# A nanobody against an AlpA family phage regulatory protein

The target was an AlpA family phage regulatory protein from Idiomarinaceae.

Target sequence: MSQQSKKRTQASLSAPFDKYIDEKLRAEITGISRTTWWRLERQGKTPPVYRIGQMKRWLLSEILEYFTD

Starting nanobody, numbered sequentially along the chain: QVQLQESGGGLVAAGGSLRLSCAASGNTRNIFIMGWYRQAPGKERELVASIATDGDPDYADSVKGRFTISRDNAKNTVYLAMASLKPEDTAVYYCAALEIRLRSGGRRLLRARDYWGQGTQVTVSS

Predicted structure:
Amino acid sequence: MSQQSKKRTQASLSAPFDKYIDEKLRAEITGISRTTWWRLERQGKTPPVYRIGQMKRWLLSEILEYFTD
Amino acid sequence: QVQLQESGGGLVAAGGSLRLSCAASGNTRNIFIMGWYRQAPGKERELVASIATDGDPDYADSVKGRFTISRDNAKNTVYLAMASLKPEDTAVYYCAALEIRLRSGGRRLLRARDYWGQGTQVTVSS
């Protein structure tokens, strides 16, 4: 919910697309395994996760902000 | 390098249909989203539709129910089926692709890069 306002604040970024992605796509994009990701989450080194029931989602723009220069 | 080749634009009467294609060539292994923007004269470029490699589409509100984006993974091609066209759909339509790669050198940092086609004109006459 709160991440939509961050997306608006980041509207000047040059990325052409934004969307919610699932855990499989998150892992494919980042090259970071589920186990390593869980460790980084505990350390506060990942963007927030969004939950719809049992389903985890990430916002692609937030992934890119955390892991690009 | 990735190149994007659009086709399928043209002139169509209001209420008609048109299908745009965008073929990606080159090193496409790290293209995770493809889609379409459009730009009408005197207006800013706006997102129309996008589709991720998992097949999940997104649409601008102005085209929902009228446009359908799809992709053919074997051909690295995305399509925009446009129905119930209106004069306000008149614009240059640009294909875009988002590449995301890990940087070399042992760090887990990402590099994002966008690619753009040359554009194809869609004109809807009243």

All structures and binding outcomes described here came from computation, not from experiment.

## Position 110 and the surrounding interface

The first variant put asparagine in place of the nanobody's Leu110, a CDR3 residue that lay against the target's Ile29, Thr30 and Phe67 and shared a main-chain hydrogen bond with Phe67. It was predicted to bind worse than its parent, the starting design. No reliable pose emerged, but a polar amide was probably a poor match for this largely hydrophobic patch.

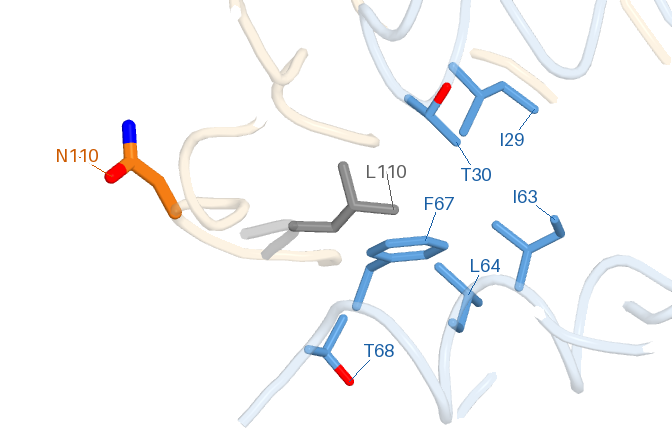
Asparagine in place of Leu110, overlaid on the parent's pose near target Ile29, Thr30 and Phe67, with the old side chain gray, the new one orange and target residues blue. The close-ups each come from a single predicted structure, whose polar contacts are dashed; the text goes by what most predictions agree on, which may be fewer bonds.

Serine was then tried in place of the same leucine. This variant also ranked lower, and its position on the target was uncertain. Serine can make the same main-chain hydrogen bond, so the likelier loss was leucine's nonpolar surface.

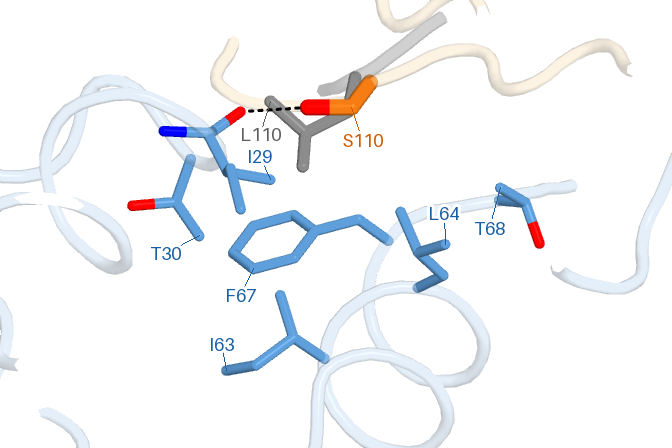
Serine in place of Leu110, near target Ile29, Thr30, Leu64 and Phe67.

Another variant had leucine in place of Ser50 and glutamate in place of Asp58 in CDR2, with serine in place of Ile100 and tyrosine in place of Asp114 in CDR3. On the target, Ser50 had touched Phe17, Asp58 Lys19, Ile100 both Ile29 and Leu64, and Asp114 Pro16. The combination underperformed in silico and gave no dependable complex. Shrinking Ile100 may have cost hydrophobic contact, though no single substitution could be blamed.

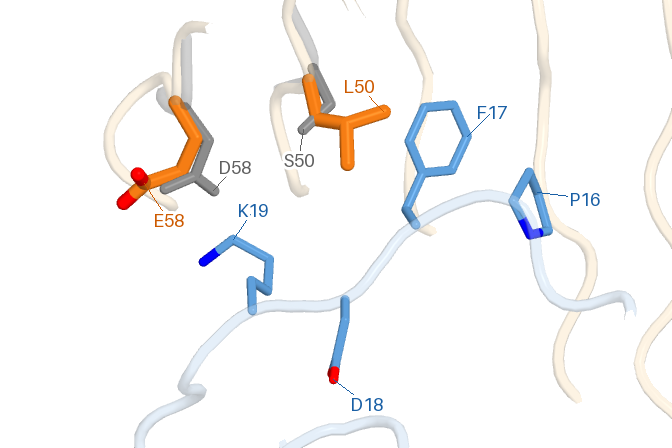
Leucine in place of Ser50 and glutamate in place of Asp58, overlaid on the parent's pose near target Phe17 and Lys19.

Next came serine in place of Phe32, a CDR1 residue resting on the target's Ile29, and glycine in place of Asp58, beside the target's Lys19. The pair came out behind in the prediction, without a trustworthy pose. Removing an aromatic ring from a nonpolar neighbour or a carboxylate from beside a lysine could each have contributed.

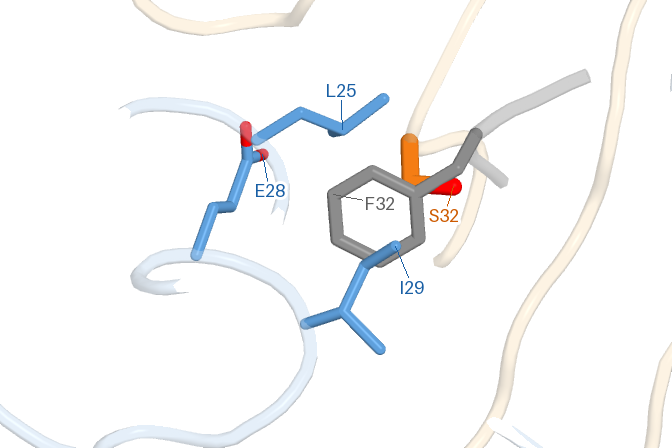
Serine in place of Phe32, near target Leu25, Glu28 and Ile29.

The following variant carried methionine in place of Asp56, phenylalanine in place of Leu98, methionine in place of Ile100 and tyrosine in place of Leu110. Asp56 had formed a salt bridge with the target's Lys19, Leu98 had covered its Pro16 and Phe17, and the other two had flanked its Ile29. Predicted binding was worse, and the docking was unresolved. Both the missing charge and the reshaped hydrophobic surface were plausible causes.

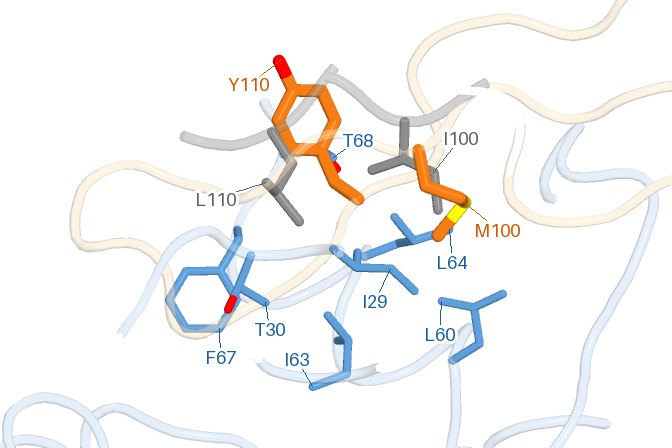
Tyrosine in place of Leu110 and methionine in place of Ile100, overlaid on the parent's pose near target Ile29, Leu64 and Phe67.

Tyrosine in place of Ile100 was then paired with isoleucine in place of Leu110, changing side chains that had met the target's Ile29, Thr30, Leu64 and Phe67. The variant ranked below the parent and could not be placed reliably. Both replacements offered plenty of nonpolar surface, which suggested that shape mattered at one or both positions.

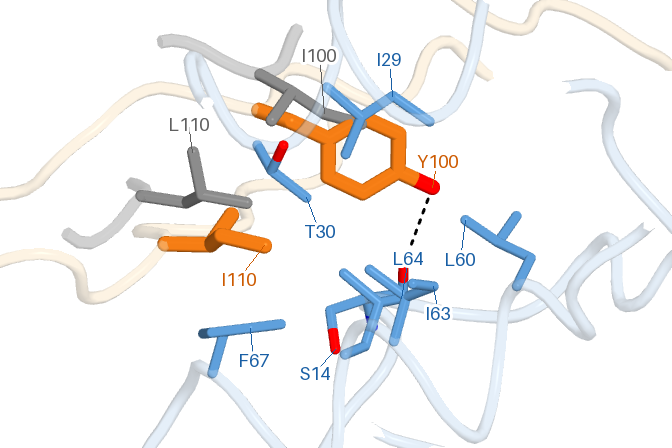
Isoleucine in place of Leu110 and tyrosine in place of Ile100, near target Ile29, Leu64 and Phe67.

A broader variant introduced asparagine in place of Phe32, lysine in place of Ala52, tyrosine in place of Leu102 and glutamine in place of Asp114. On the target, Phe32 had contacted Ile29, Ala52 Lys19 and Asp114 Pro16, while Leu102 had only grazed Thr30 and Gly31. It underperformed in silico, with no convincing pose. A lysine beside the target's Lys19 might have been repelled, but that was only one possibility.

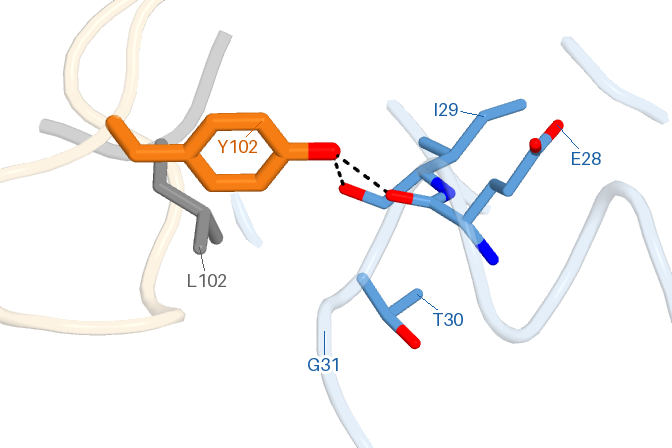
Tyrosine in place of Leu102, near target Glu28, Ile29, Thr30 and Gly31.

## The CDR3 loop

Threonine in place of Ala96, which touched the target's Phe17, was combined with asparagine in place of Arg108, which lay on the target's Ile32. The variant ranked about level with the parent and was not adopted. Thr96 kept the Phe17 contact, whereas Asn108 merely brushed Phe67. The arginine seemed dispensable, unless the substitutions had offset each other.

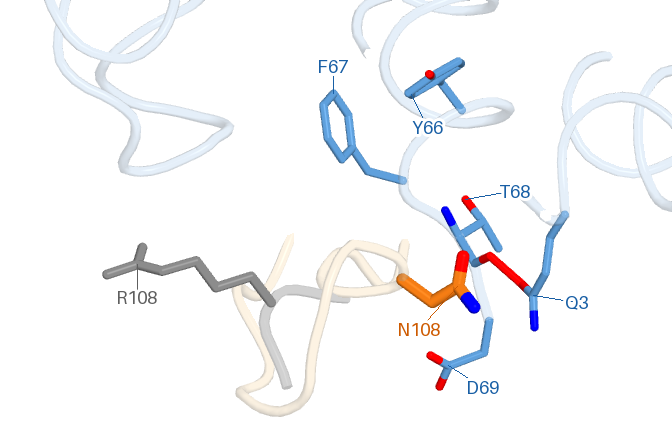
Asparagine in place of Arg108 near target Phe67, Thr68 and Asp69, with the parent overlaid on the new pose.

Tyrosine in place of Leu110, the partner of the target's Ile29, Thr30 and Phe67, was then tested alone. It was predicted to bind worse, and its pose remained uncertain. With smaller polar residues and a larger aromatic one all falling behind, the site appeared to favor an aliphatic side chain of leucine's size.

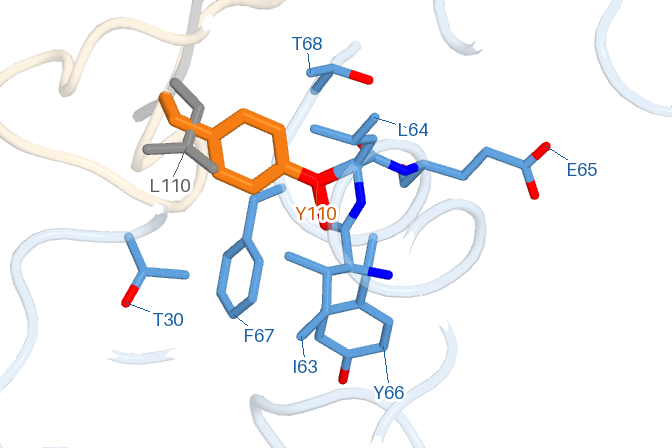
Tyrosine in place of Leu110, near target Thr30, Leu64 and Phe67.

The next variant had only arginine in place of Leu102, which had scarcely reached the target's Thr30 and Gly31. It came out far ahead in the prediction and became the parent. Arg102 settled against both residues, and the nanobody's Phe32 gained contact with the target's Leu60. A target helix ends at Thr30, and the exposed carbonyls of such a helix end probably suited a long, positively charged hydrogen-bond donor.

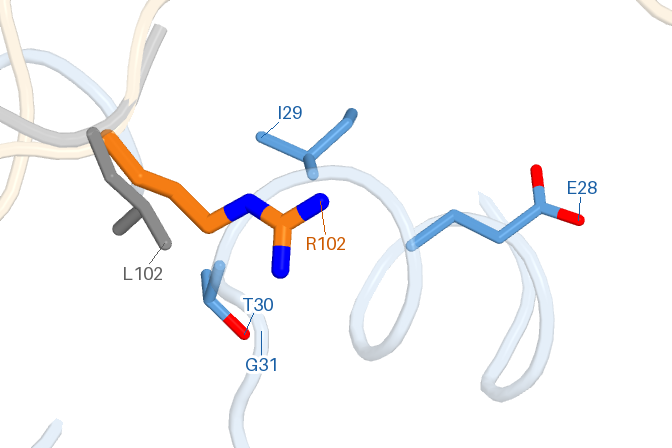
Arginine in place of Leu102, near target Glu28, Ile29, Thr30 and Gly31.

On this parent, tyrosine went in place of both Arg102, which lay on the target's Thr30 and Gly31, and Arg113, which had no consistent partner. The variant ranked far lower. Tyr102 only skimmed the target's Ile29 and Thr30, and Tyr113 its Lys7, Arg8 and Thr9, although the nanobody's Leu98 gained contact with Phe17. Losing arginine at the helix end was the likeliest explanation, but the effect of Tyr113 was not separated.

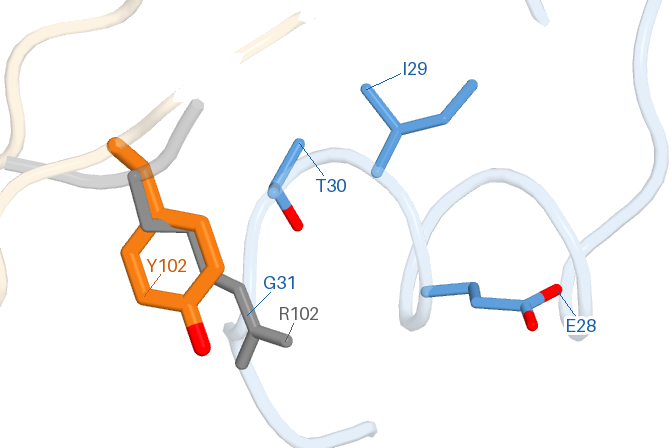
Tyrosine in place of Arg102, near target Ile29, Thr30 and Gly31.

## CDR1, CDR2 and the far side of CDR3

Tryptophan in place of Phe32 came with aspartate in place of Ser50. In the Arg102 parent, Phe32 had nestled among the target's Leu25, Ile29 and Leu60, and Ser50 against its Phe17. This variant was predicted to bind far worse. The nanobody docked differently, with Trp32 on the target's Lys45, Tyr66 and Phe67, and Asp50 forming a salt bridge with Arg42 and hydrogen bonds with Gln43. The larger ring, the charge beside Phe17, or both may have been incompatible with the original pose.

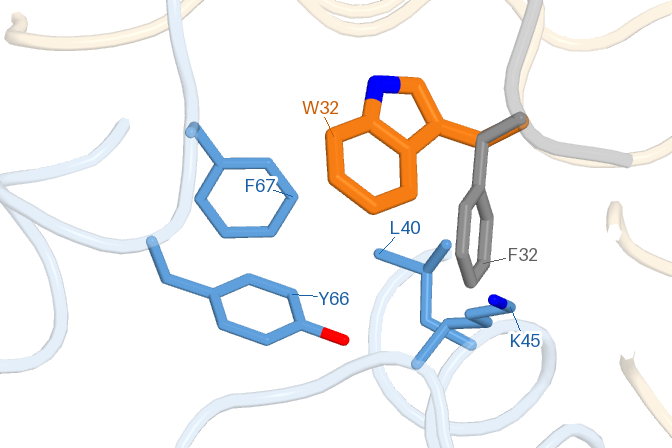
Tryptophan in place of Phe32 near target Lys45, Tyr66 and Phe67, with the parent overlaid on the new pose.

Tyrosine in place of Asp114, which sat against the target's Pro16, was then tried alone. It underperformed in silico by a wide margin. The pose shifted, bringing Tyr114 against the target's Phe67 and into hydrogen bonds with the backbone of Thr30 and Gly31. The nanobody's Phe32 lost the target's Leu60, and its Ala52 and Asp56 no longer packed against Lys19. In this background, the ring apparently favored another arrangement at the expense of existing contacts.

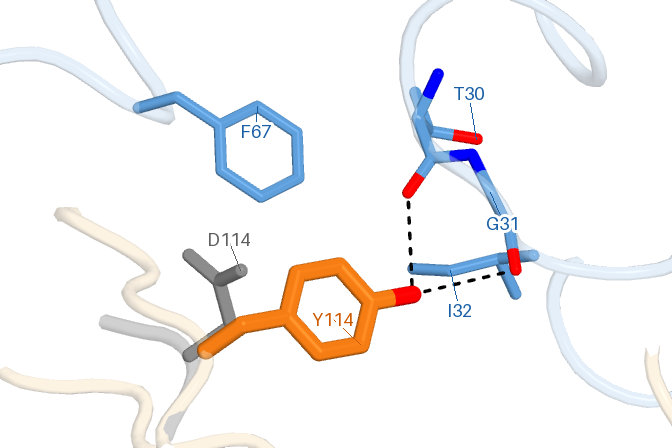
Tyrosine in place of Asp114 near target Thr30, Gly31 and Phe67, with the parent overlaid on the new pose.

Asparagine in place of Asp54 was combined with leucine in place of Arg108. In the parent, Asp54 had touched the target's Leu25, while Arg108 had lain along Thr68 and Asp69, forming a salt bridge with the latter. The pair ranked far higher, and both substitutions were carried forward.

Asn54 hydrogen-bonded to the target's Asp22, and Leu108 rested on its Thr30, Ile32 and Phe67. The nanobody's Asp58 gained a salt bridge to Lys19, Asp56 traded packing on that lysine for a backbone hydrogen bond, and Phe32 exchanged Leu60 for Glu28. Asp54 had been close to the like-charged Asp22 in the starting model, so relief of repulsion and added hydrophobic burial were both plausible, with neither isolated.

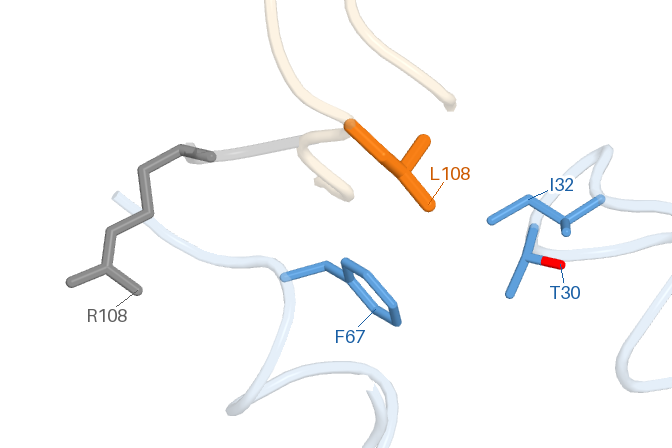
Leucine in place of Arg108 near target Thr30, Ile32 and Phe67, with the parent overlaid on the new pose.

The next variant added isoleucine in place of Pro57, isoleucine in place of Leu109, proline in place of Ala112 and tyrosine in place of Asp114. Pro57 had made no lasting contact, Leu109 had touched the target's Thr68 and Asp69, Ala112 its Leu64, and Asp114 its Pro16. The variant outperformed the parent in silico and replaced it.

The substituted positions kept the same partners, and Ile57 still had none. Elsewhere, the nanobody's Thr53 gained a hydrogen bond to the target's Glu28, and Asn54 packed against Lys24 and Leu25. Ile33 lost contact with Lys19, while Tyr37 and Asp56 lost their backbone hydrogen bonds with Pro16 and Lys19, respectively. These contacts did not clearly explain the gain. Tyr114 now stayed on Pro16, so its effect seemed to depend on the surrounding sequence.

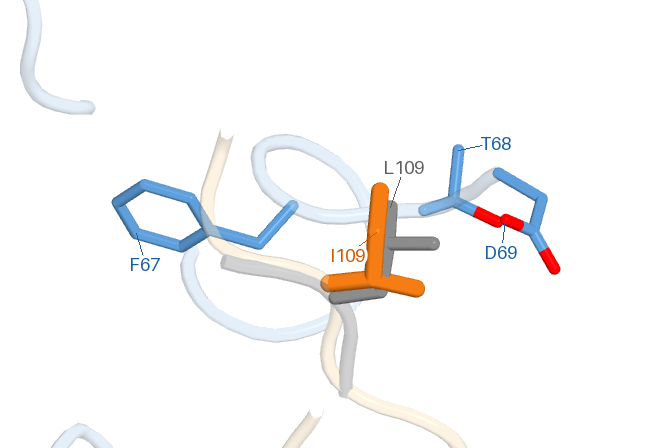
Isoleucine in place of Leu109, near target Phe67, Thr68 and Asp69.

A further variant had arginine in place of Asn54, glycine in place of Asp56, isoleucine in place of Leu108 and aspartate in place of Tyr114. On the target, Asn54 had bonded to Asp22 and touched Lys24 and Leu25, and Asp56 had paired with Lys19 despite the nearby Asp22. Leu108 had covered Thr30, Ile32 and Phe67, and Tyr114 Pro16. The variant came out far behind in the prediction.

Arg54 formed a salt bridge with the target's Glu28 but approached the like-charged Lys24. Gly56 offered Lys19 only a backbone hydrogen bond, Ile108 moved to Asp69, and Asp114 remained on Pro16. The nanobody's Ile33 and Ser50 gained contacts with Lys19, and Tyr37 recovered its bond to Pro16. These gains probably could not make up for the disrupted polar pairings and the vacated hydrophobic patch.

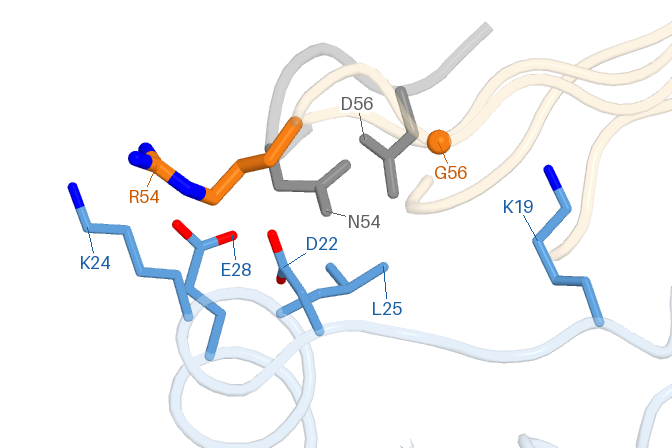
Arginine in place of Asn54 and glycine in place of Asp56, near target Lys19, Asp22, Lys24 and Glu28.

## The whole interface

The best design carried Asn54, Ile57, Arg102, Leu108, Ile109, Pro112 and Tyr114. It was predicted to bind far better than the starting nanobody, and its interface was modelled with confidence.

Final sequence: QVQLQESGGGLVAAGGSLRLSCAASGNTRNIFIMGWYRQAPGKERELVASIATNGDIDYADSVKGRFTISRDNAKNTVYLAMASLKPEDTAVYYCAALEIRRRSGGRLILRPRYYWGQGTQVTVSS

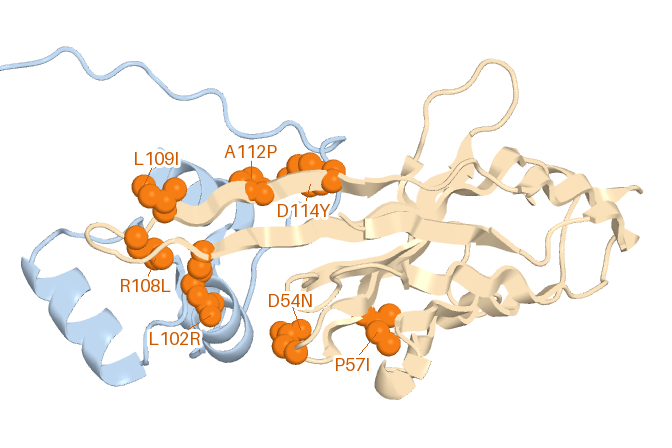
The final complex, with the target pale blue, the nanobody pale orange and the side chains that differ from the start shown as orange spheres.

The predictions favored close hydrophobic cover of the target's Ile29, Thr30, Ile32, Leu64 and Phe67, supplied by the nanobody's Phe32, Ile100, Leu108 and Leu110. The target's Phe17 was enclosed by Ile33, Tyr37, Leu47, Ser50, Ala96 and Leu98, and its Pro16 met Tyr114 and Trp116. The clearest single-position preferences were leucine at 110 and arginine at 102, which in the final model hydrogen-bonded to the backbone of the target's Glu28 and Ile29.

Around this core, the favored design offered aspartates at 56 and 58 to the target's Lys19, neutral hydrogen-bonding residues at 53 and 54 to its Glu28 and Asp22, and Arg111 to its Asp69. The predictions argued against small polar residues or tyrosine at 110, and against tyrosine at 114 without supporting changes. More tentatively, since these substitutions came in groups, they disfavored replacing Phe32 or Ile100, removing the acids near the target's Lys19, and placing a charge at 50 or 54.